# Fitting a helical minibinder to a Clostridium kluyveri regulator

How does a protein cover an exposed hydrophobic patch when the surface around it is acidic? Nonpolar side chains need a close fit to exclude water, while nearby carboxylates need water, hydrogen-bond donors or positive charges. This site on a predicted transcriptional regulator from Clostridium kluyveri poses both problems to a 68-residue minibinder.

Target sequence: MMNNNTMLKTMNNHSFVDIKKHMVDDKSIYDMAEVFKALNDPTRLKIINILIVSELCVNDIANLLEISQPAISHHLKELRQLKLIKYHKKGRSVFYSLDDEHIHPLFQQCLEHVNENTKSYC

Starting binder sequence: MKKVERLLEIYDRSPATWAARIERVIEKYAGDPEKARERVKKYFEYYRHAQKIIRRMLEEALEEEAAS

Computed backbone of the complex, before any changes:
Amino acid sequence: MMNNNTMLKTMNNHSFVDIKKHMVDDKSIYDMAEVFKALNDPTRLKIINILIVSELCVNDIANLLEISQPAISHHLKELRQLKLIKYHKKGRSVFYSLDDEHIHPLFQQCLEHVNENTKSYC
Amino acid sequence: MKKVERLLEIYDRSPATWAARIERVIEKYAGDPEKARERVKKYFEYYRHAQKIIRRMLEEALEEEAAS
Repeated sequence: MMNNNTMLKTMNNHSFVDIKKHMVDDKSIYDMAEVFKALNDPTRLKIINILIVSELCVNDIANLLEISQPAISHHLKELRQLKLIKYHKKGRSVFYSLDDEHIHPLFQQCLEHVNENTKSYC
Repeated sequence: MKKVERLLEIYDRSPATWAARIERVIEKYAGDPEKARERVKKYFEYYRHAQKIIRRMLEEALEEEAAS
């Protein structure tokens, strides 16, 4: 068996290797930055907020948020290109939905964090 | 269409919308029942939060109608 000093060095070296294995690679970091950059827009956050509730077409989103259809359409295109939202056709209409598995919990955690800070400052 | 009427339609169909979302999660993880159960539990949590959102939007829309 290793003595205590050798065991501690081996454990520390193993812990360092384990940490490196769990570090996020550079490509993922840049991709995450692009996602957060896209979300750094109040209108896009409002779109995500109402898509949590339901699948909606451009007309519904524009009417509910009281923003022009061309502006909403532009935001939806950008969000879709980053795969933050998806769409499907129902008849002649295109309906947009959120990536429920990843983006919903991301949005909700951010919202809860902001609300905790707001309570702290108010 | 009035915003309130549209929001009520969305609210009324919300259970079916969420049932379909949960069904797709079950299908996605059909080969892993433990993970399917974990994801379904999270989706019920998401459904509760979505209900809070739609209720708040309805309250705001009703206040806007009362003010106009």

All structures and binding effects described here are computed, and none is measured.

In the starting model, the binder's first helix lies against target Leu56 and Leu64, and its second covers target Ile50, Ile52 and Val53. Basic side chains on the binder meet target Asp60, Glu66, Asp100 and Glu101. Each candidate adds script-chosen mutations to the current lead, the best binder so far, and is compared with it.

## 1. p.Tyr29Asn and p.Tyr46Pro

For the p.Tyr29Asn and p.Tyr46Pro candidate, predicted binding deteriorates. In the current lead, binder Tyr29 rests against target Glu101 and hydrogen-bonds to it, while binder Tyr46 covers target His104 and Pro105. The candidate cannot be placed reliably on the target, so its new contacts are unknown. Losing aromatic surface is a plausible cost, and proline, which lacks a backbone amide hydrogen, may also disrupt the second helix.

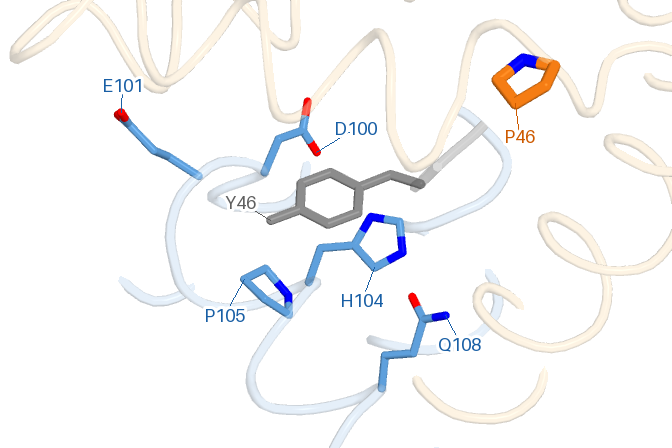
Binder p.Tyr46Pro is overlaid on the earlier pose, with the old side chain gray, the new one orange, and target residues including His104 and Pro105 blue. The close-ups each come from a single predicted structure, whose polar contacts are dashed; some don't hold up in repeat predictions, and the text doesn't count them.

## 2. p.Leu7Met and p.Ile54Met

With p.Leu7Met and p.Ile54Met introduced, the computed affinity falls. Binder Leu7 normally meets target Leu64, and binder Ile54 meets target Val53. No dependable arrangement emerges with the methionines. They are hydrophobic too, so the loss may reflect the shape and flexibility of an unbranched chain at either position.

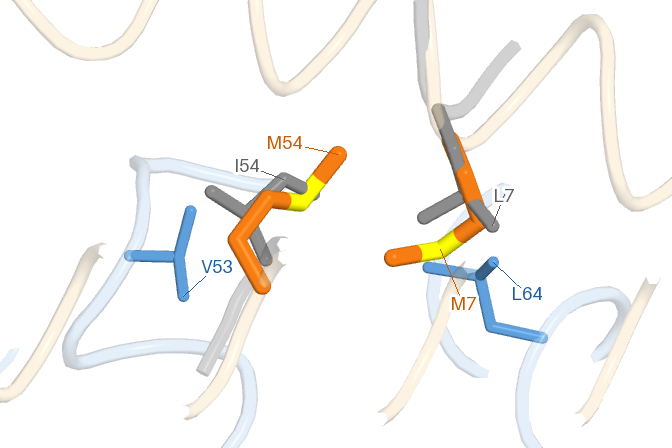
Binder p.Leu7Met and p.Ile54Met appear with target Val53 and Leu64.

## 3. p.Ile53Ala and p.Met57Glu

In a word, the prediction for p.Ile53Ala with p.Met57Glu is worse. Binder Ile53 covers target Ile52 and Val53, and binder Met57 lies against target Ile50. The candidate's placement is uncertain, but both changes could spoil this patch: alanine removes packing surface, and glutamate brings a charge that is costly to bury.

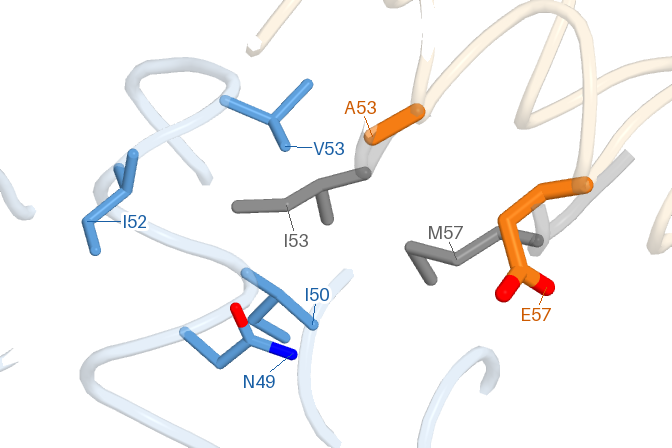
Binder p.Ile53Ala and p.Met57Glu appear with target Asn49, Ile50, Ile52 and Val53.

## 4. p.Arg6Gly and p.Leu7Lys

The pair p.Arg6Gly and p.Leu7Lys is predicted to be affinity-reducing. It removes binder Arg6, which forms a salt bridge with target Asp60, and puts a charge where binder Leu7 touches target Leu64. No clear binding mode remains. Either loss could matter, as could glycine's tendency to loosen a helix.

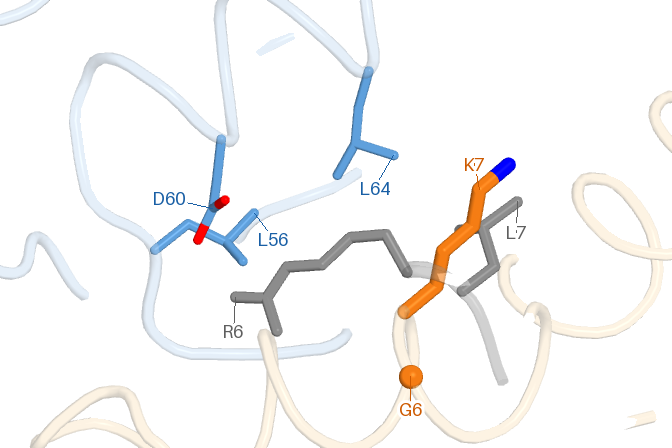
Binder p.Arg6Gly and p.Leu7Lys are overlaid on the earlier pose beside target Leu56, Asp60 and Leu64.

## 5. p.Lys3Trp and p.Ala50Gln

For the p.Lys3Trp and p.Ala50Gln candidate, binding is expected to weaken. Binder Lys3 both leans on target Leu64 and pairs with target Glu66, and tryptophan cannot supply its charge. Binder Ala50 sits against target Ile52, where glutamine may be too large. Without a reliable complex, both explanations remain inferences.

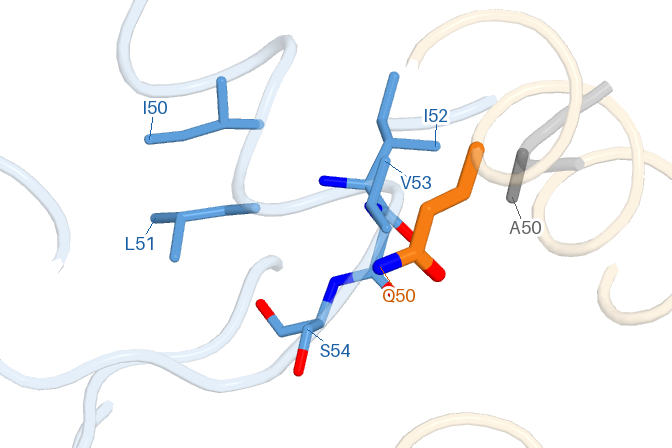
Binder p.Ala50Gln is overlaid on the earlier pose near target Ile52 and Val53.

## 6. p.Trp18Val and p.Arg39Tyr

With p.Trp18Val and p.Arg39Tyr in place, predicted affinity drops. Binder Trp18 rests on target His104, and binder Arg39 engages both the carboxylate and the backbone of target Glu101. The new contacts are unresolved, but valine's shorter reach or tyrosine's lack of charge could account for the decline.

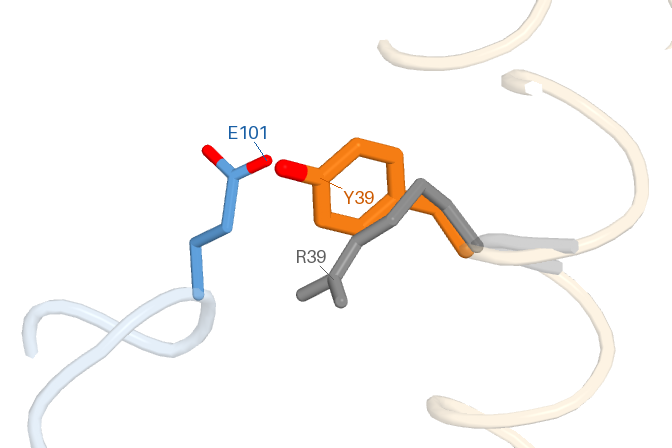
Binder p.Arg39Tyr is overlaid on the earlier pose beside target Glu101.

## 7. p.Lys28Asn and p.Ile53Lys

The computed verdict on p.Lys28Asn with p.Ile53Lys is, in a word, worse. Binder Lys28 forms a salt bridge with target Glu101, whereas binder Ile53 lies on target Ile52 and Val53. The candidate has no settled position. It removes a charge from beside an acid and adds one beside hydrocarbon, both probably unfavorable. The starting design remains the current lead.

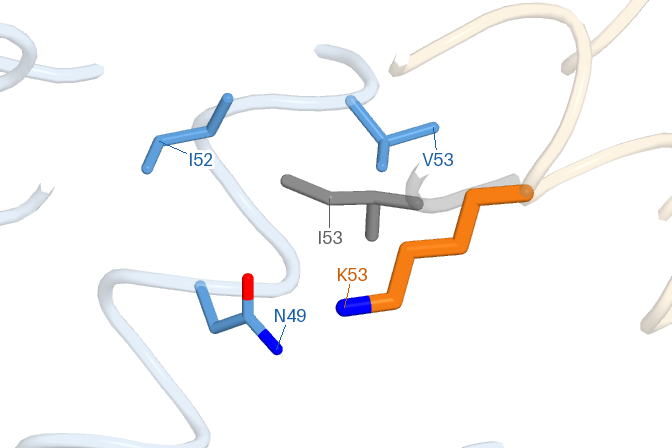
Binder p.Ile53Lys appears with target Asn49, Ile52 and Val53.

## 8. p.Ile26Arg and p.Arg39Lys

The pair p.Ile26Arg and p.Arg39Lys is predicted to be affinity-enhancing. Binder Lys39 keeps the salt bridge to target Glu101 but gives up arginine's hydrogen bond to that residue's backbone. Elsewhere, binder Tyr43 gains a hydrogen bond to target Asp100. Binder position 26 has no persistent contact with the target before or after.

The shorter lysine may let its neighbors settle differently, or binder Arg26 may add useful positive charge near an acidic surface. These effects cannot be separated, and both mutations enter the current lead.

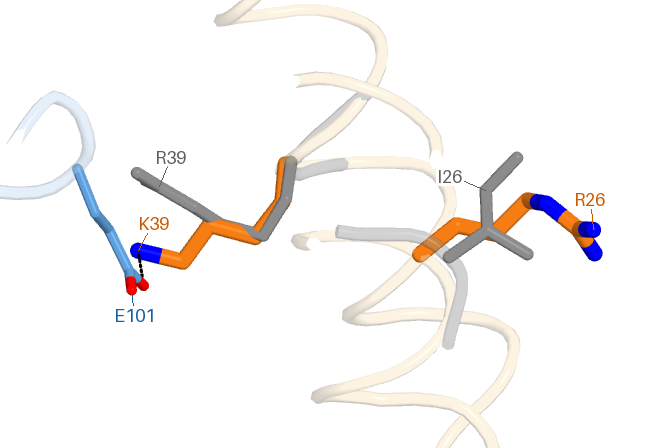
Binder p.Ile26Arg and p.Arg39Lys appear with target Glu101.

## 9. p.Ala50Ser and p.Ile54Val

For the p.Ala50Ser and p.Ile54Val candidate, modelled binding deteriorates. Binder Ser50 only grazes target Ile52 and Val53, as alanine does in the current lead, and binder Val54 still meets target Val53. Binder Lys28 even gains packing against target Glu101, and binder Tyr43 a hydrogen bond to the backbone of target Asp100.

The contacts do not explain the decline. One possibility is that serine and valine favor helices less than the residues they replace.

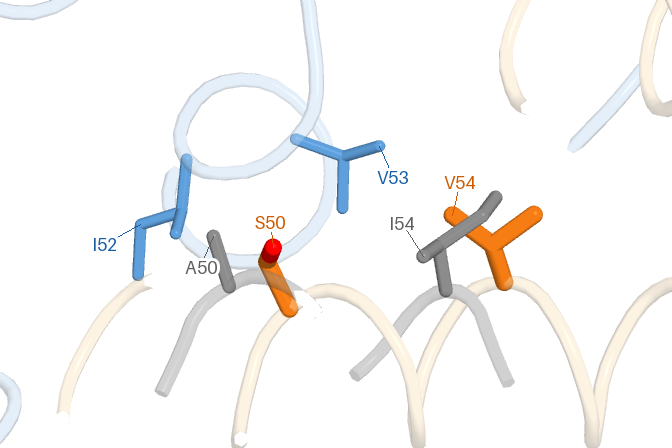
Binder p.Ala50Ser and p.Ile54Val appear with target Ile52 and Val53.

## 10. p.Leu7Lys and p.Lys39Arg

With p.Leu7Lys and p.Lys39Arg introduced, predicted affinity falls sharply. The complex becomes too uncertain to read. Arginine at binder position 39 reverses an accepted mutation, though it pairs with target Glu101 in the starting design. Replacing binder Leu7 with a charge beside target Leu64 seems the likelier cause, especially as candidate 4 shares that change.

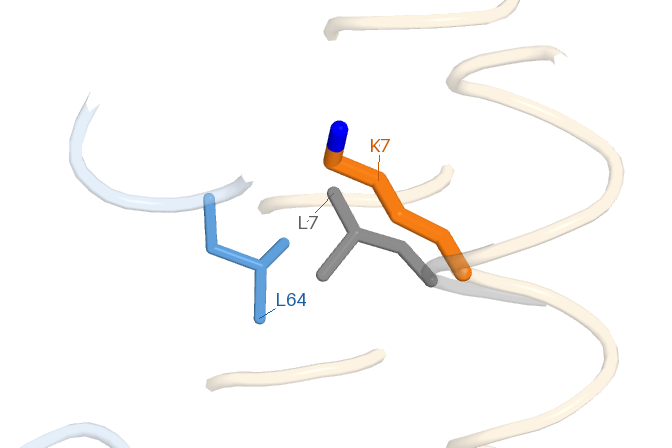
Binder p.Leu7Lys appears with target Leu64.

## 11. p.Tyr47Lys and p.His49Gln

Summed up briefly, the prediction for p.Tyr47Lys with p.His49Gln is far better. Binder Gln49 preserves histidine's packing against target Gln108 and adds a hydrogen bond to target His104. Its flexible amide can both donate and accept, which may suit this polar spot. Binder position 47 makes no lasting target contact in either form.

The first helix gains too: binder Arg6 now touches target Leu64, binder Ile10 reaches target Ser54, and binder Arg21 forms a salt bridge with target Glu55. The benefit may therefore be spread across the interface, and neither mutation can claim it alone. Both are carried forward.

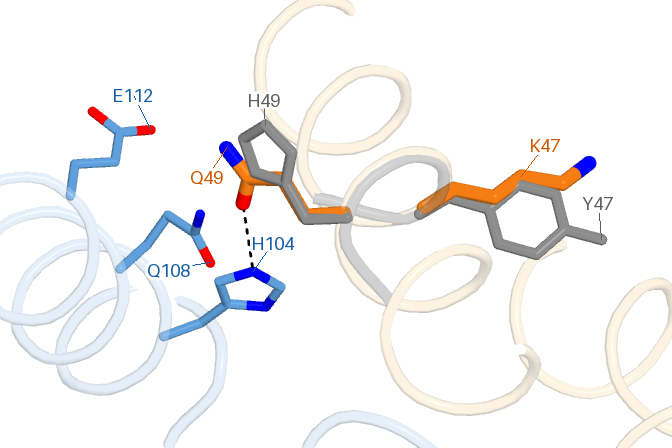
Binder p.Tyr47Lys and p.His49Gln appear with target His104, Gln108 and Glu112.

## 12. p.Arg13Leu and p.Tyr29Trp

The pair p.Arg13Leu and p.Tyr29Trp is computed to be strongly affinity-reducing. Binder Arg13 hydrogen-bonds to target Ser54, which a leucine side chain cannot do. Tryptophan keeps binder position 29 aromatic but may not reproduce tyrosine's hydrogen bond to target Glu101. There is no trustworthy complex in which to check this.

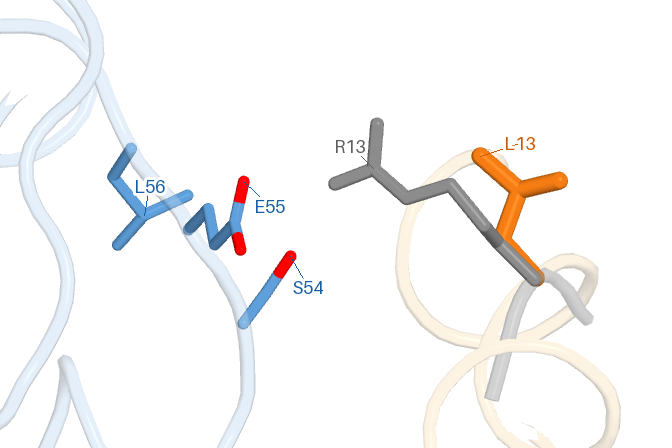
Binder p.Arg13Leu appears with target Ser54, Glu55 and Leu56.

## 13. p.Leu7Arg and p.Tyr46Gln

For the p.Leu7Arg and p.Tyr46Gln candidate, predicted binding deteriorates greatly. More polar side chains replace binder Leu7, against target Leu64, and binder Tyr46, against target His104 and Pro105. Weakening the packing on both helices at once may explain why no convincing placement emerges.

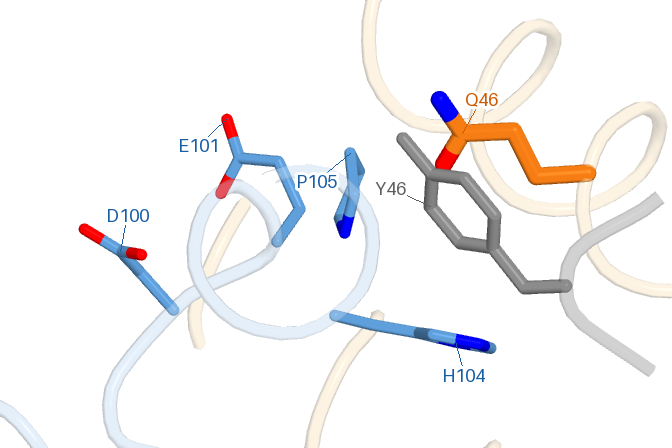
Binder p.Tyr46Gln appears with target Asp100, Glu101, His104 and Pro105.

## 14. p.Leu7Ile and p.Tyr29Phe

With p.Leu7Ile and p.Tyr29Phe introduced, modelled affinity falls steeply. Although both changes are conservative, the binding geometry becomes uncertain. Isoleucine branches closer to the backbone and may fit target Leu64 less well. Phenylalanine lacks the hydroxyl through which binder Tyr29 bonds to target Glu101. Keeping a residue's chemical class need not keep its interactions.

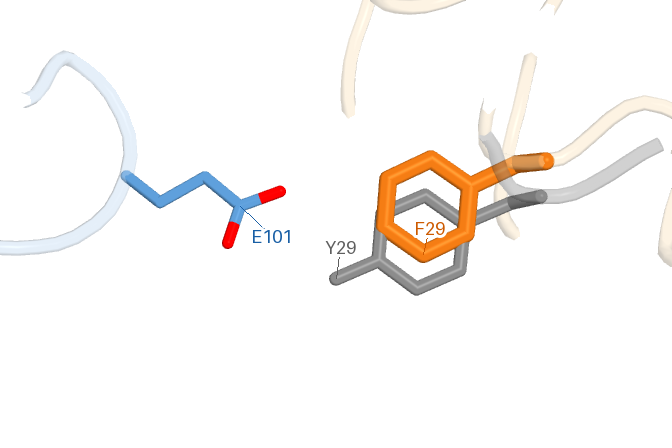
Binder p.Tyr29Phe appears with target Glu101.

## 15. p.Arg6Leu and p.Arg55Glu

In a word, the prediction for p.Arg6Leu with p.Arg55Glu is better. Binder position 6 gives up its salt bridge to target Asp60, and the new leucine lies against both target Asp60 and Leu64. Binder position 55 has no consistent target contact with either side chain. Elsewhere, binder Arg21 loses its salt bridge to target Asp100, and binder Ile53 its packing against target Ile52.

These contacts alone do not explain a gain. Exposed salt bridges often contribute little, so leucine's packing may be a good trade, or binder Glu55 may help within the binder itself. Both mutations join the current lead.

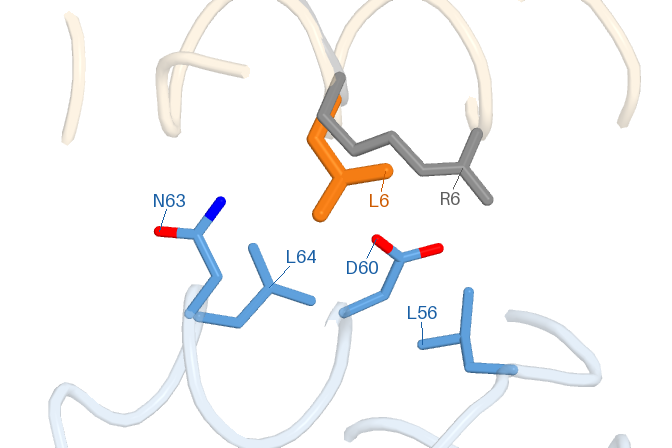
Binder p.Arg6Leu appears with target Leu56, Asp60, Asn63 and Leu64.

## 16. p.Pro15Ala and p.Ile53Met

The pair p.Pro15Ala and p.Ile53Met is predicted to be strongly affinity-reducing. Binder position 15 has no sustained target contact either way. Binder Met53 keeps isoleucine's contact with target Val53 and extends to target Asn49 and Ile50.

Along the first helix, binder Arg13 trades its hydrogen bond to target Ser54 for a salt bridge with target Asp60 and packing against target Phe95. Binder Ser14 gains a hydrogen bond to the backbone of target Val53. Meanwhile, binder Lys3 leaves target Leu64, and binder Ile10 leaves target Ser54. This suggests a shift into a poorer fit, which either mutation could cause.

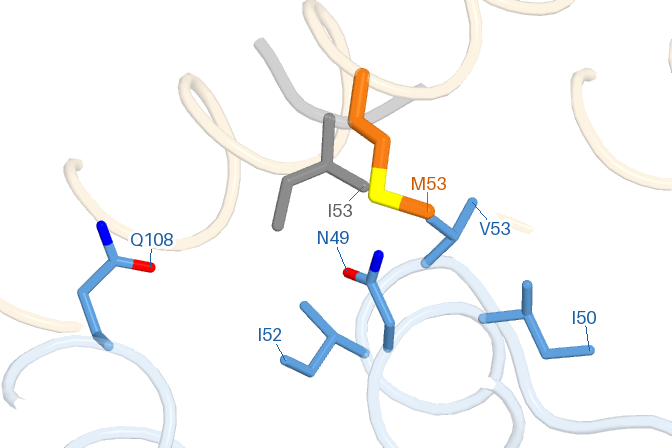
Binder p.Ile53Met appears with target residues including Asn49, Ile50 and Val53.

## 17. p.Lys3Met and p.Lys28Pro

For the p.Lys3Met and p.Lys28Pro candidate, binding is expected to weaken severely. The mutations remove the charges that pair binder Lys3 with target Glu66 and binder Lys28 with target Glu101. Proline may also distort the first helix. The candidate cannot be positioned with confidence, so whether methionine still reaches target Leu64 is unknown.

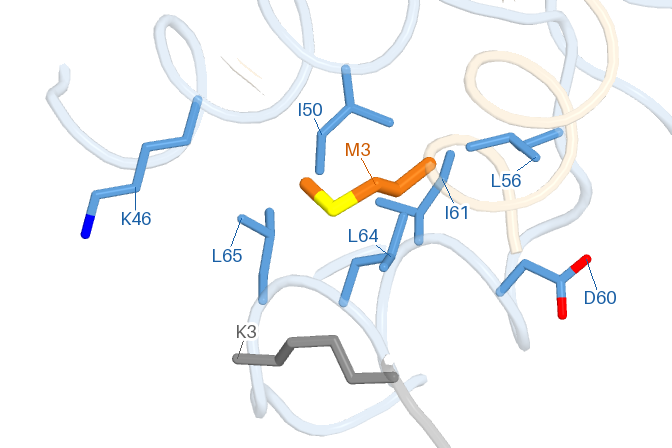
Binder p.Lys3Met is overlaid on the earlier pose with target residues including Asp60, Leu64 and Leu65.

## 18. p.Leu6Ala and p.Ile53Met

With p.Leu6Ala and p.Ile53Met in place, computed affinity drops sharply. No well-defined complex results. Alanine is probably too short to replace binder Leu6 against target Asp60 and Leu64, while methionine may alter how binder position 53 sits on target Val53.

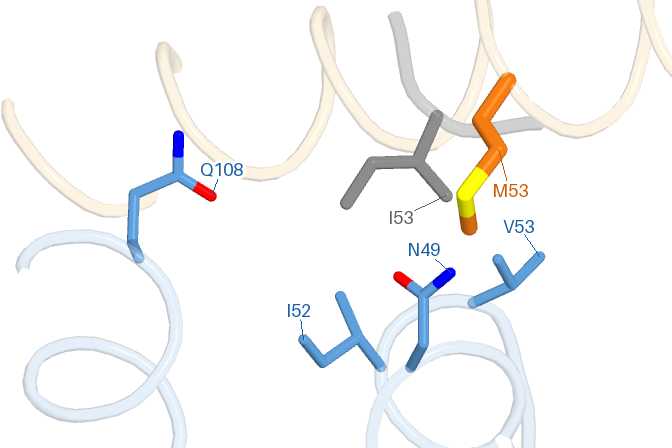
Binder p.Ile53Met appears with target Asn49, Ile52, Val53 and Gln108.

## 19. p.Ser14Met and p.Ile53Met

Put briefly, the prediction for p.Ser14Met with p.Ile53Met is far worse. Binder Met14 reaches target Val53, whereas serine has no stable target contact, and binder Met53 again spreads from target Val53 to Asn49 and Ile50. Binder Lys28 and Ala50 gain packing against target Glu101 and Val53, respectively. However, binder Lys3 leaves target Leu64, and binder Arg21 and Arg24 lose their respective salt bridges to target Glu55 and Asp100.

Extra bulk near target Val53 may displace contacts elsewhere. Every candidate containing p.Ile53Met fares much worse, which casts suspicion on that mutation without isolating it.

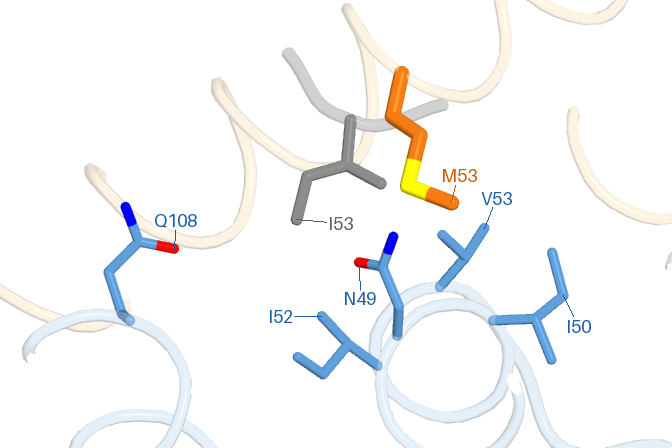
Binder p.Ile53Met appears with target Asn49, Ile50, Ile52, Val53 and Gln108.

## What the predictions favor at this site

The best design is candidate 15, which carries p.Arg6Leu, p.Ile26Arg, p.Arg39Lys, p.Tyr47Lys, p.His49Gln and p.Arg55Glu. It is predicted to bind far better than the starting design, and its interface is modelled with confidence.

Final binder sequence: MKKVELLLEIYDRSPATWAARIERVREKYAGDPEKAREKVKKYFEYKRQAQKIIERMLEEALEEEAAS

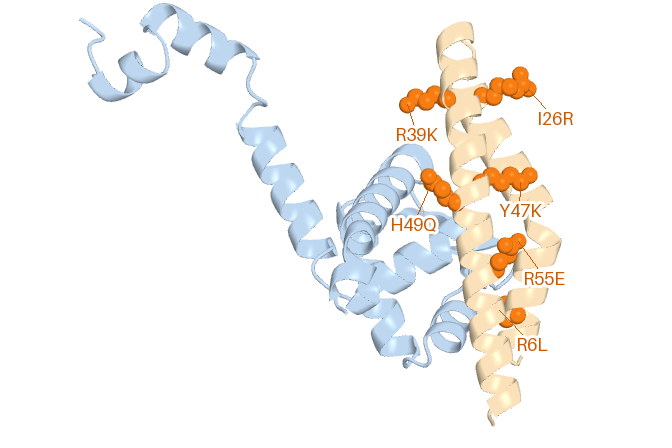
The final complex shows the target in pale blue and the binder in pale orange, with side chains that differ from the start as orange spheres.

The predictions favor closely fitted aliphatic side chains over the hydrophobic patches. Binder Leu6 and Leu7 cover target Leu64, binder Ile10 covers target Leu56, binder Ile53 and Ile54 meet target Val53, and binder Met57 meets target Ile50.

Around these patches, they favor positive charges and hydrogen-bond donors. Binder Lys28, Tyr29, Lys39 and Tyr43 gather around target Glu101, with binder Arg24 and Tyr43 engaging target Asp100. Binder Lys3 pairs with target Glu66, and binder Arg21 holds target Glu55 and the backbone of target Leu51 and Ile52. Binder Arg13 bonds to target Ser54, while binder Gln49 bonds to target His104 beside the aromatic ring of binder Tyr46.

Because mutations come in pairs, advice on any single position is an inference. The predictions disfavor charge or altered shape at binder positions 7 and 53, replacing binder Tyr29 or Tyr46, removing the positive charges facing target Glu66 and Glu101, and introducing proline or glycine into the helices. They also discourage adding bulk near target Val53, where new contacts can come with losses along the rest of the interface.